# Fitting a minibinder to a Bacteroidota response regulator

Our target is a response regulator from Bacteroidota.

Here is the target sequence: MNYKRVLVIDDAKIDRYMAEKIMKKYDFTDTVVMVESAMDGLELLEACLENPGSLPELIFLDINMPQMSGFDFLDEYARFPEHIKKKCIIIMLSSSIHPEDKYRAMESPYVYKFLSKPLNADKLQEVSQII

And here is the starting minibinder: PEIERRIEVEEVTIDVTVDPKSERQARVFERRVRRVRRDLREIYAEYRRTGDRAALRAAVRDAVRRFVNTLLMVFGSKGFRVRARGLEIDIRVQ

Here is the predicted structure of the unmutated complex.
């Protein structure tokens, strides 16, 4: 099963490029939307409140971003209406595995999974098995 | 009310019209217009270094598709119109 729409929030151009390429290669999603900051991601989701059917099914959320981290994003995301938060599944991404970051990410009720970058076929397959 | 924008960078022209339902949607639209314009300028800067026209066309197509994907998310399939032309590209969403 492939997703209809995926949102990637990551400030690093190379990481966004790699994510786009791997998702296209394995037909992971019909469309991928990319934003370059947590603030841009929040603004985009807020703009979709008038069109809830257009919300992404998955959000890949980078942890380390300037000004507003992925954790800061989760704090702001918590303020969204519950019916919106139930529609989007959040996968947190890290360029390195720190157990402390993983534990913190998995404490959030909105985070389904914690993965390291780069994304690859196996990691995409793990996410494709979400109910 | 509807907002119309034309983005022109080198050989590429993008005509886009959106129907924002809120000030937030209008702000998002304007920001994404600035971003795709910047992306196209960066793509052409790389082309000036490499001379690789096939890579230029592919990168422009990808940038336009990312722009269209964002508009689809924010405005839905009925809330915008776009046409991008240049470099043997002709992408249209009605």
């Amino acid at each position: 099963m492939n997703y209809k729409r995926v949102l990637v929030i990551d400030d690093a151009k190379i990481d966004r490029y790699m994510a786009e390429k791997i998702m296209k290669k394995y037909d992971f999603t019909d469309t991928v939307v990319m934003v370059e900051s947590a603030m841009d991601g929040l603004e985009l989701l807020e703009a979709c409140l008038e069109n809830p059917g257009s919300l992404p099914e998955l959000i890949f959320l980078d942890i380390n971003m300037p000004q507003m981290s992925g954790f800061d994003f989760l704090d702001e995301y918590a303020r969204f209406p519950e019916h919106i938060k139930k529609k989007c599944i959040i996968i947190m991404l890290s360029s390195s595995i720190h157990p402390e970051d993983k534990y913190r990410a998995m404490e959030s009720p909105y985070v389904y999974k914690f993965l390291s970058k780069p994304l690859n076929a196996d990691k995409l397959q793990e996410v494709s098995q979400i109910i | 009310p509807e907002i119309e924008r034309r983005i022109e960078v080198e050989e590429v022209t993008i005509d886009v019209t959106v129907d924002p339902k809120s000030e937030r949607q209008a702000r998002v639209f304007e920001r994404r217009v600035r971003r795709v314009r910047r992306d196209l300028r960066e793509i052409y800067a790389e082309y000036r270094r490499t001379g690789d026209r096939a890579a230029l066309r592919a990168a422009v197509r990808d940038a336009v598709r990312r722009f269209v994907n964002t508009l689809l998310m924010v405005f839905g399939s009925k809330g915008f119109r776009v046409r991008a032309r240049g470099l043997e590209i002709d992408i249209r969403v009605q």

Every structure and every effect on binding that follows comes from computer modelling, and none is measured.

## The binder's second strand and its helical face

Our first candidate makes the change T13→D in the binder's second strand, and predicted binding is improved over the starting design. Neither the threonine nor the aspartate keeps up any contact with the target, so the contacts don't explain the gain. We carry D13 forward, and this candidate becomes the reference, the best design so far, on which we build and against which we compare.

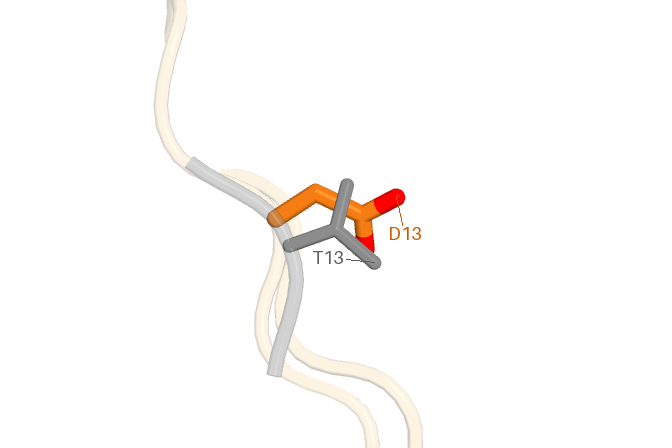
T13→D, with the old side chain in gray and the new one in orange; target residues are blue in close-ups, but none is near enough to appear here. In every panel, a dashed line is a polar contact in that particular model; the text counts only contacts that most of the models share.

Next comes M73→A, in the binder's second helix, and the modelled interaction gets much weaker. The methionine lies against the target's R5, V33, L44, C48 and P56, a largely nonpolar patch, while its backbone forms a hydrogen bond to target S54. With alanine, the binder can't be placed reliably at all. A lone methyl group is probably too small to cover that patch, so M73 stays.

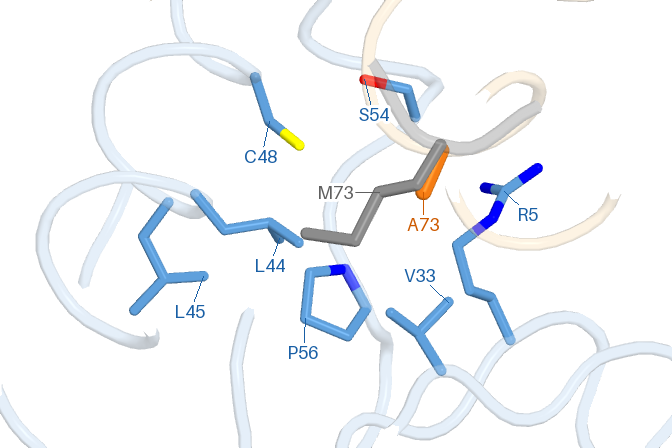
M73→A, shown with target R5, V33, L44, L45, C48, S54 and P56.

Over in the first helix, V28→H sharply diminishes predicted binding. The reference's valine rests against target E43, whereas the histidine candidate has no trustworthy bound arrangement for us to inspect. We can only infer that a larger, more polar side chain fits poorly here. We keep the valine.

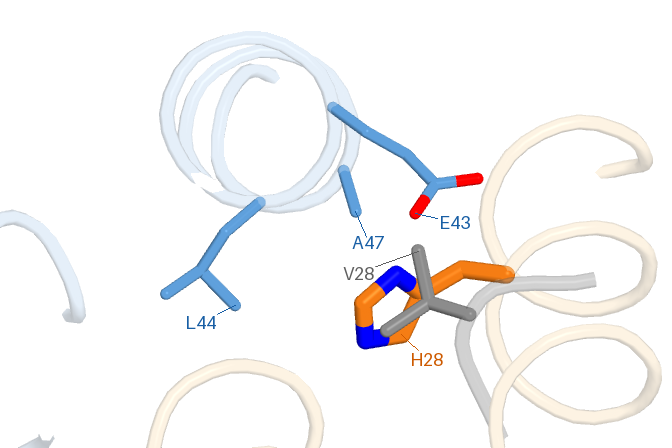
V28→H beside target E43, L44 and A47.

What about M73→Y? Predicted binding is greatly reduced, and the binder's position on the target again becomes uncertain. Tyrosine has plenty of bulk, but its ring is rigid and ends in a polar hydroxyl. Methionine can bend, which may be what lets it settle among target V33, L44, C48 and P56. The reference stands.

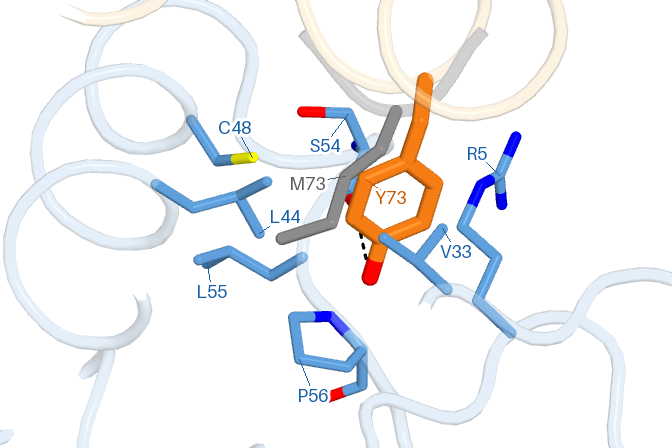
M73→Y among target R5, V33, L44, C48, S54, L55 and P56.

## The target's glutamates and the strand around T31

With R66→H, in the second helix, the modelled interaction gets stronger. The arginine lies against target E20 and M34 and makes a salt bridge with that glutamate. Histidine keeps the same neighbours and offers a hydrogen bond in place of the bridge. Perhaps the compact ring serves both partners with less flexible chain to hold still. H66 joins D13 in the reference.

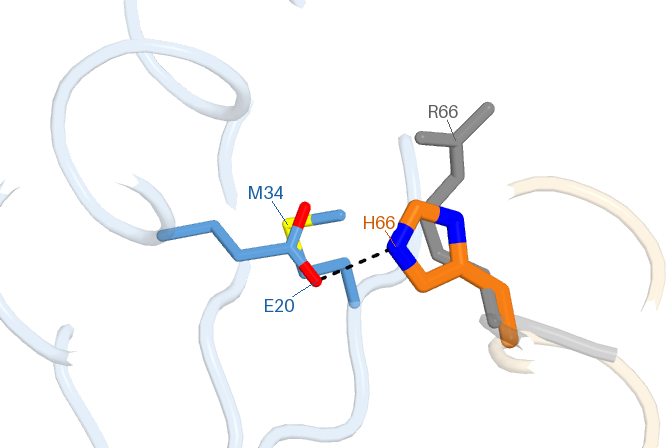
R66→H with target E20 and M34.

Back in the first helix we try R24→S, and predicted binding is reduced. Serine still touches target E46 and A47, but the arginine's salt bridge to E46 is gone. Other contacts shift too: binder R32 gains a bridge to target E36, while binder R35 and R38 lose theirs to target D40 and E36, respectively. The short serine may offer too little surface to steady this end of the helix. We retain R24.

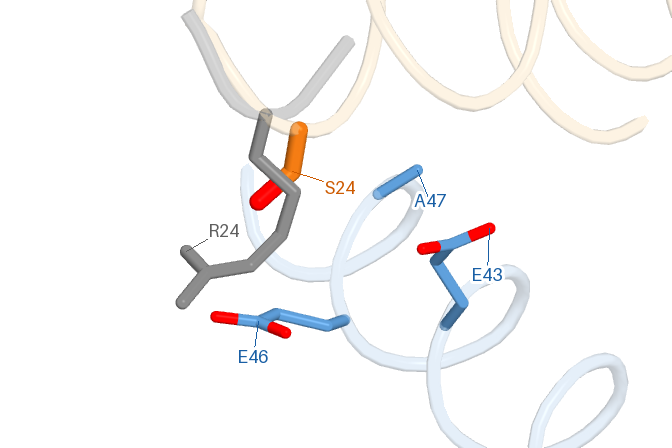
R24→S near target E43, E46 and A47.

Now we pair R38→A in the first helix with N69→F in the second, and the modelled interaction gets far weaker. Alanine gives up the arginine's salt bridge to target E36. Phenylalanine still meets target T31, but cannot make the asparagine's hydrogen bond to the backbone of target V32. Either loss could matter, and neighbouring contacts also rearrange, so we can't divide the blame. Neither change is kept.

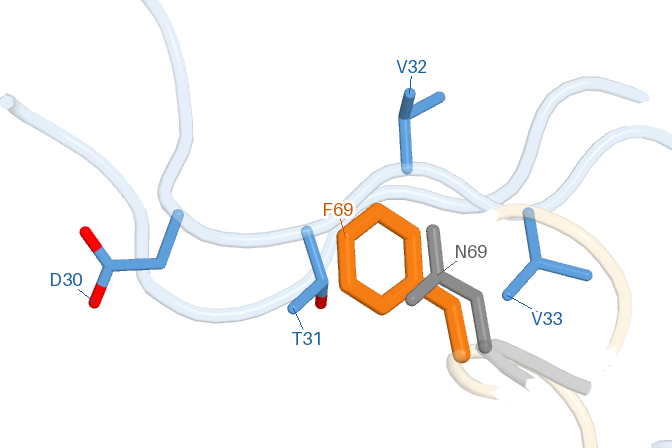
N69→F alongside target D30, T31, V32 and V33.

The change T70→A, in the second helix, boosts predicted binding. Threonine leans on target L44, while alanine only grazes target V33. Meanwhile binder M73 extends its contacts to target L45, and binder D39 comes near the similarly charged target E36. One reading is that trimming position 70 lets the methionine settle in more fully, outweighing that repulsion. A70 goes into the reference.

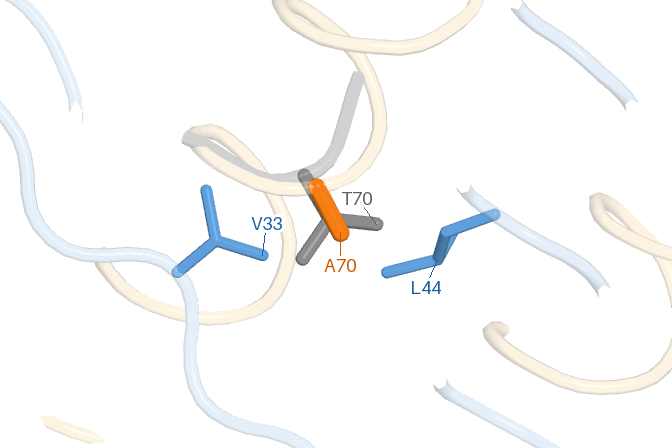
T70→A with target V33 and L44.

One residue back, we make N69→R, and the modelled interaction gets weaker. Arginine preserves the hydrogen bond to the backbone of target V32 and adds a salt bridge to target E20. However, the contact with target T31 disappears, as does binder M73's contact with target L45. Close fit seems to count for more here than an extra charge pair, and we stay with N69.

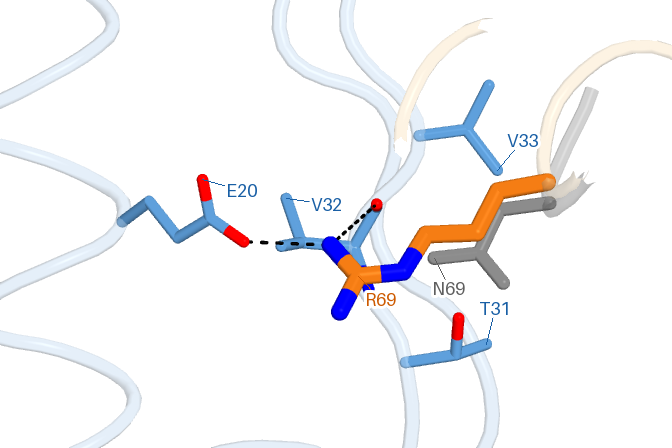
N69→R, drawn with target E20, T31, V32 and V33.

## The first helix and the target's acidic stretch

For R24→L, predicted binding is essentially unchanged. Leucine lies against target E46 and A47 as arginine does, but without a salt bridge, so that bridge appears dispensable. Taken with the serine result, this suggests that the position benefits from a sizeable hydrocarbon portion, which both leucine and arginine provide. With no clear gain, the reference keeps R24.

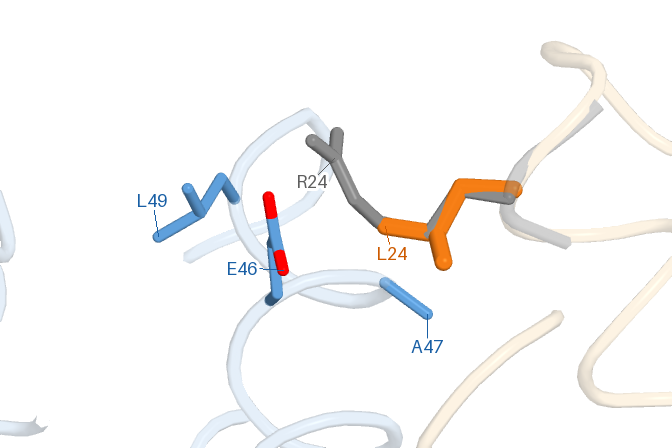
R24→L next to target E46, A47 and L49.

Our next candidate combines R31→L in the first helix with L72→F in the second, and predicted binding is heavily reduced. Binder R31 forms salt bridges with target D40 and E43, which leucine merely brushes. At binder position 72, the old and new side chains both just skim target R5. The lost bridges are the natural suspect, although a paired change can't establish that. We drop both changes.

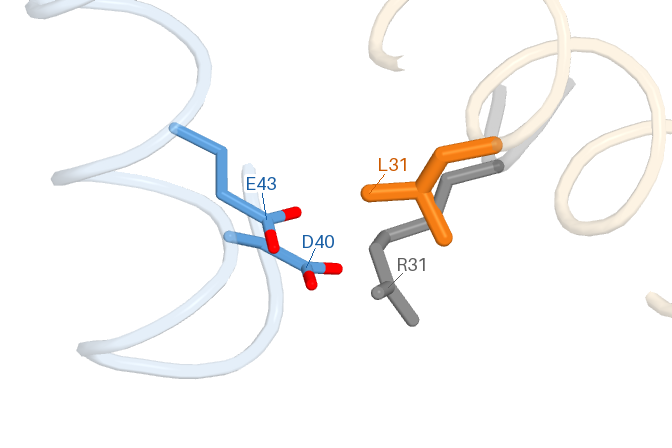
R31→L facing target D40 and E43.

Take R31→A on its own, and the modelled interaction gets weaker. Alanine holds on to neither target D40 nor E43, and binder R38 also loses its bridge to target E36. This time position 31 is isolated, which supports the idea that a long, positive side chain suits these acidic neighbours. The arginine remains.

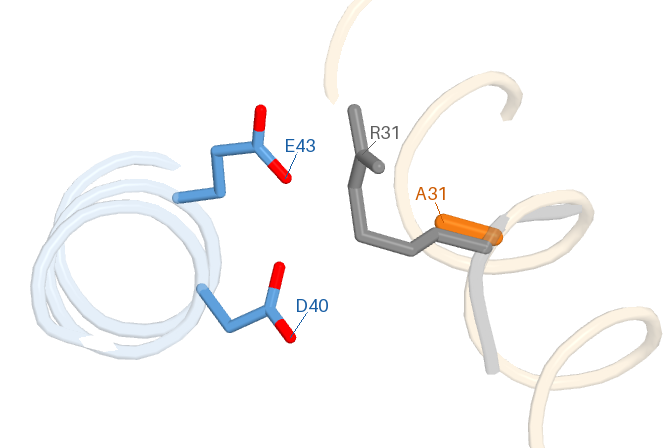
R31→A, shown with target D40 and E43.

Farther along that helix, R38→Y diminishes predicted binding. The arginine pairs with target E36, while tyrosine finds no lasting partner. Binder R32 picks up a bridge to E36, but the bridges from binder R35 to target D40 and from binder E42 to target K13 are lost. These charges seem to work as a network, in which replacing one member disturbs others. We keep R38.

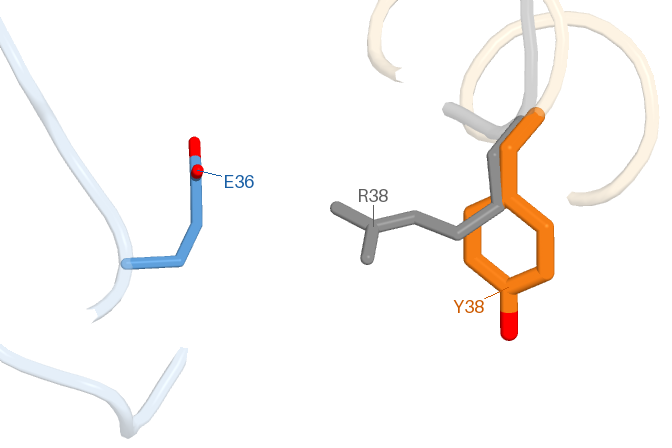
R38→Y with target E36.

## The nonpolar patch and its charged surroundings

We return to the second helix for M73→F, and the modelled interaction gets much weaker. The ring keeps methionine's contacts with target R5, V33, L44 and P56, and the backbone hydrogen bond to target S54 survives. But it trades target L45 and C48 for V6 and T31, and binder R32 loses a bridge to target D40. Being hydrophobic is apparently not enough. Alanine, tyrosine and phenylalanine all point to a need for methionine's long, pliable shape, and M73 stays.

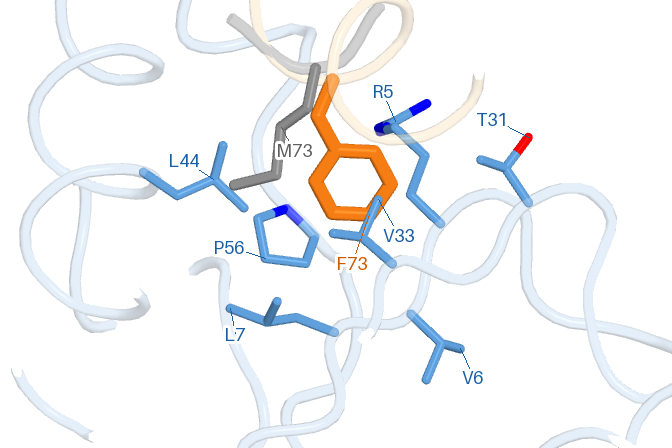
M73→F among target R5, V6, L7, T31, V33, L44 and P56.

Together, V28→K in the first helix and R65→M in the second greatly diminish predicted binding. In the reference, binder V28 touches target E43, and binder R65 sits near the likewise positive target K24. On paper we add an attraction and remove a repulsion, yet no dependable complex emerges. Crowding at position 28 would fit the histidine result, but we can't separate it from the loss of R65. The reference is left as it is.

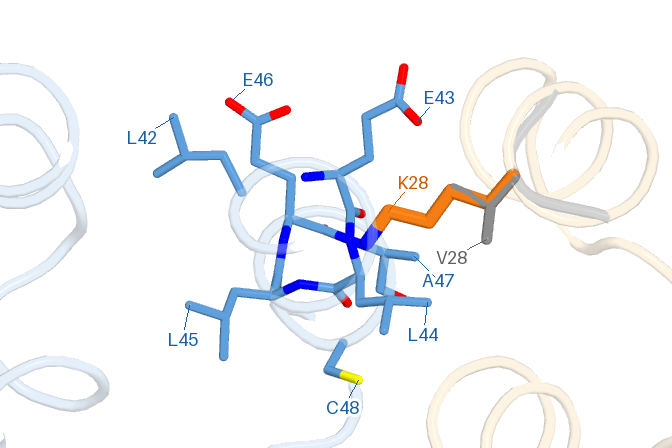
V28→K, laid onto the reference's pose, with target residues L42 through C48.

When we make R31→N, predicted binding is reduced. Asparagine manages a hydrogen bond to target E43 in place of the arginine's salt bridges to target D40 and E43, and binder R65 gains a bridge to target E20. A short, neutral amide presumably lacks the reach and charge that suit this spot. We hold on to R31.

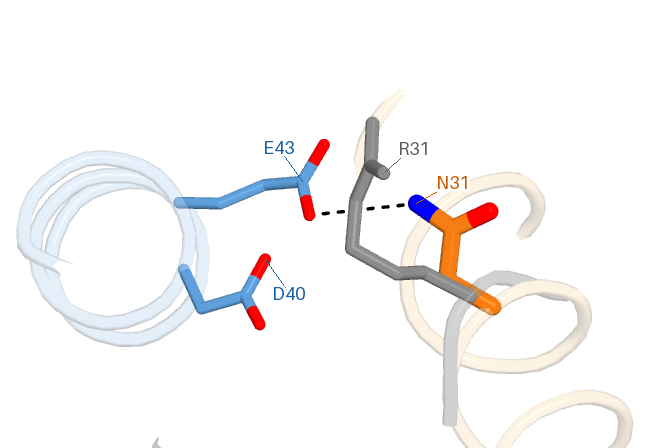
R31→N beside target D40 and E43.

Now consider V12→L in the second strand together with L72→E in the second helix: the modelled interaction gets stronger. Binder position 12 has no persistent target contact before or after. The new glutamate lightly touches target R5, as leucine does, and also brushes target S54. Elsewhere, binder R65 gains a bridge to target E20, and binder D62 is no longer close to that like charge. A better match of charges may help, but neither change can take the credit alone. Both enter the reference.

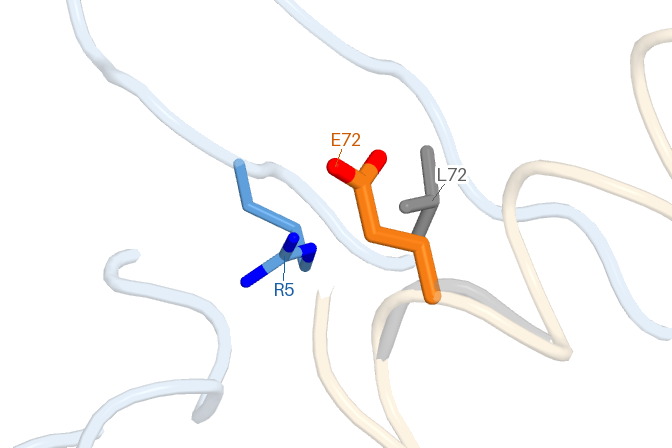
L72→E with target R5.

With F75→W, also in the second helix, predicted binding stays about the same. Phenylalanine makes only glancing contact with target N51, and tryptophan has no consistent partner. The position probably contributes little to the interface with either ring, and we keep F75.

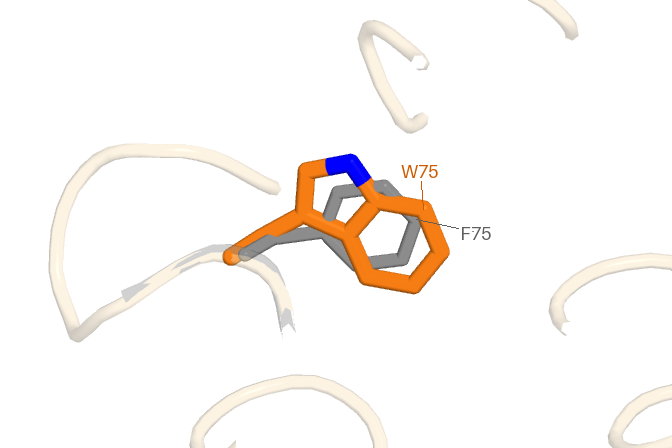
F75→W, with no target residue near enough to be drawn.

## The interface as a whole

Our best design carries V12→L, T13→D, R66→H, T70→A and L72→E. Its predicted binding is greatly improved over the start, and its interface is modelled with confidence.

Here is its sequence: PEIERRIEVEELDIDVTVDPKSERQARVFERRVRRVRRDLREIYAEYRRTGDRAALRAAVRDAVRHFVNALEMVFGSKGFRVRARGLEIDIRVQ

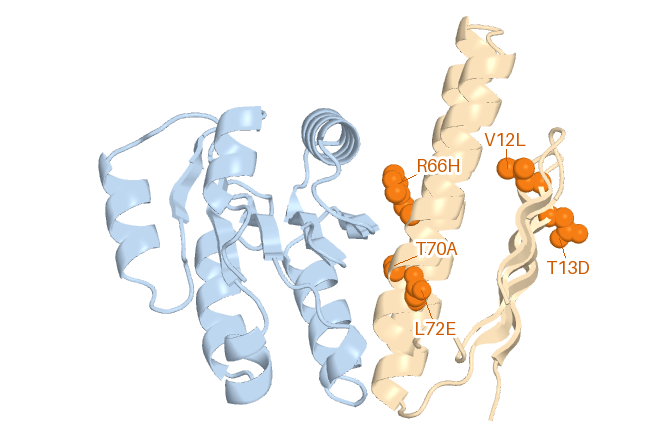
The whole final complex, with the target in pale blue, the binder in pale orange and the side chains that differ from the start as orange spheres.

So what does this target want from a binder? On the second helix, the predictions favor methionine at 73, lying across target R5, V33, L44, L45, C48 and P56, with a small alanine nearby at binder position 70. They favor asparagine at 69, against target T31 and the backbone of V32, and histidine over arginine at 66, beside target E20 and M34.

On the first helix, they favor arginines at 31 and 38, which join binder R32 and R35 in facing target E36, D40 and E43. They also favor a compact valine at 28 and a substantial side chain at 24, where leucine does about as well as arginine. Binder D13 helps for reasons the contacts don't reveal, and binder L12 and E72 are supported only as a pair.

The predictions argue against alanine or aromatic rings at binder position 73, larger polar residues at 28, serine at 24 and neutral replacements at 31 or 38. And as arginine at 69 suggests, a new salt bridge may not be worth having when it costs close fit nearby.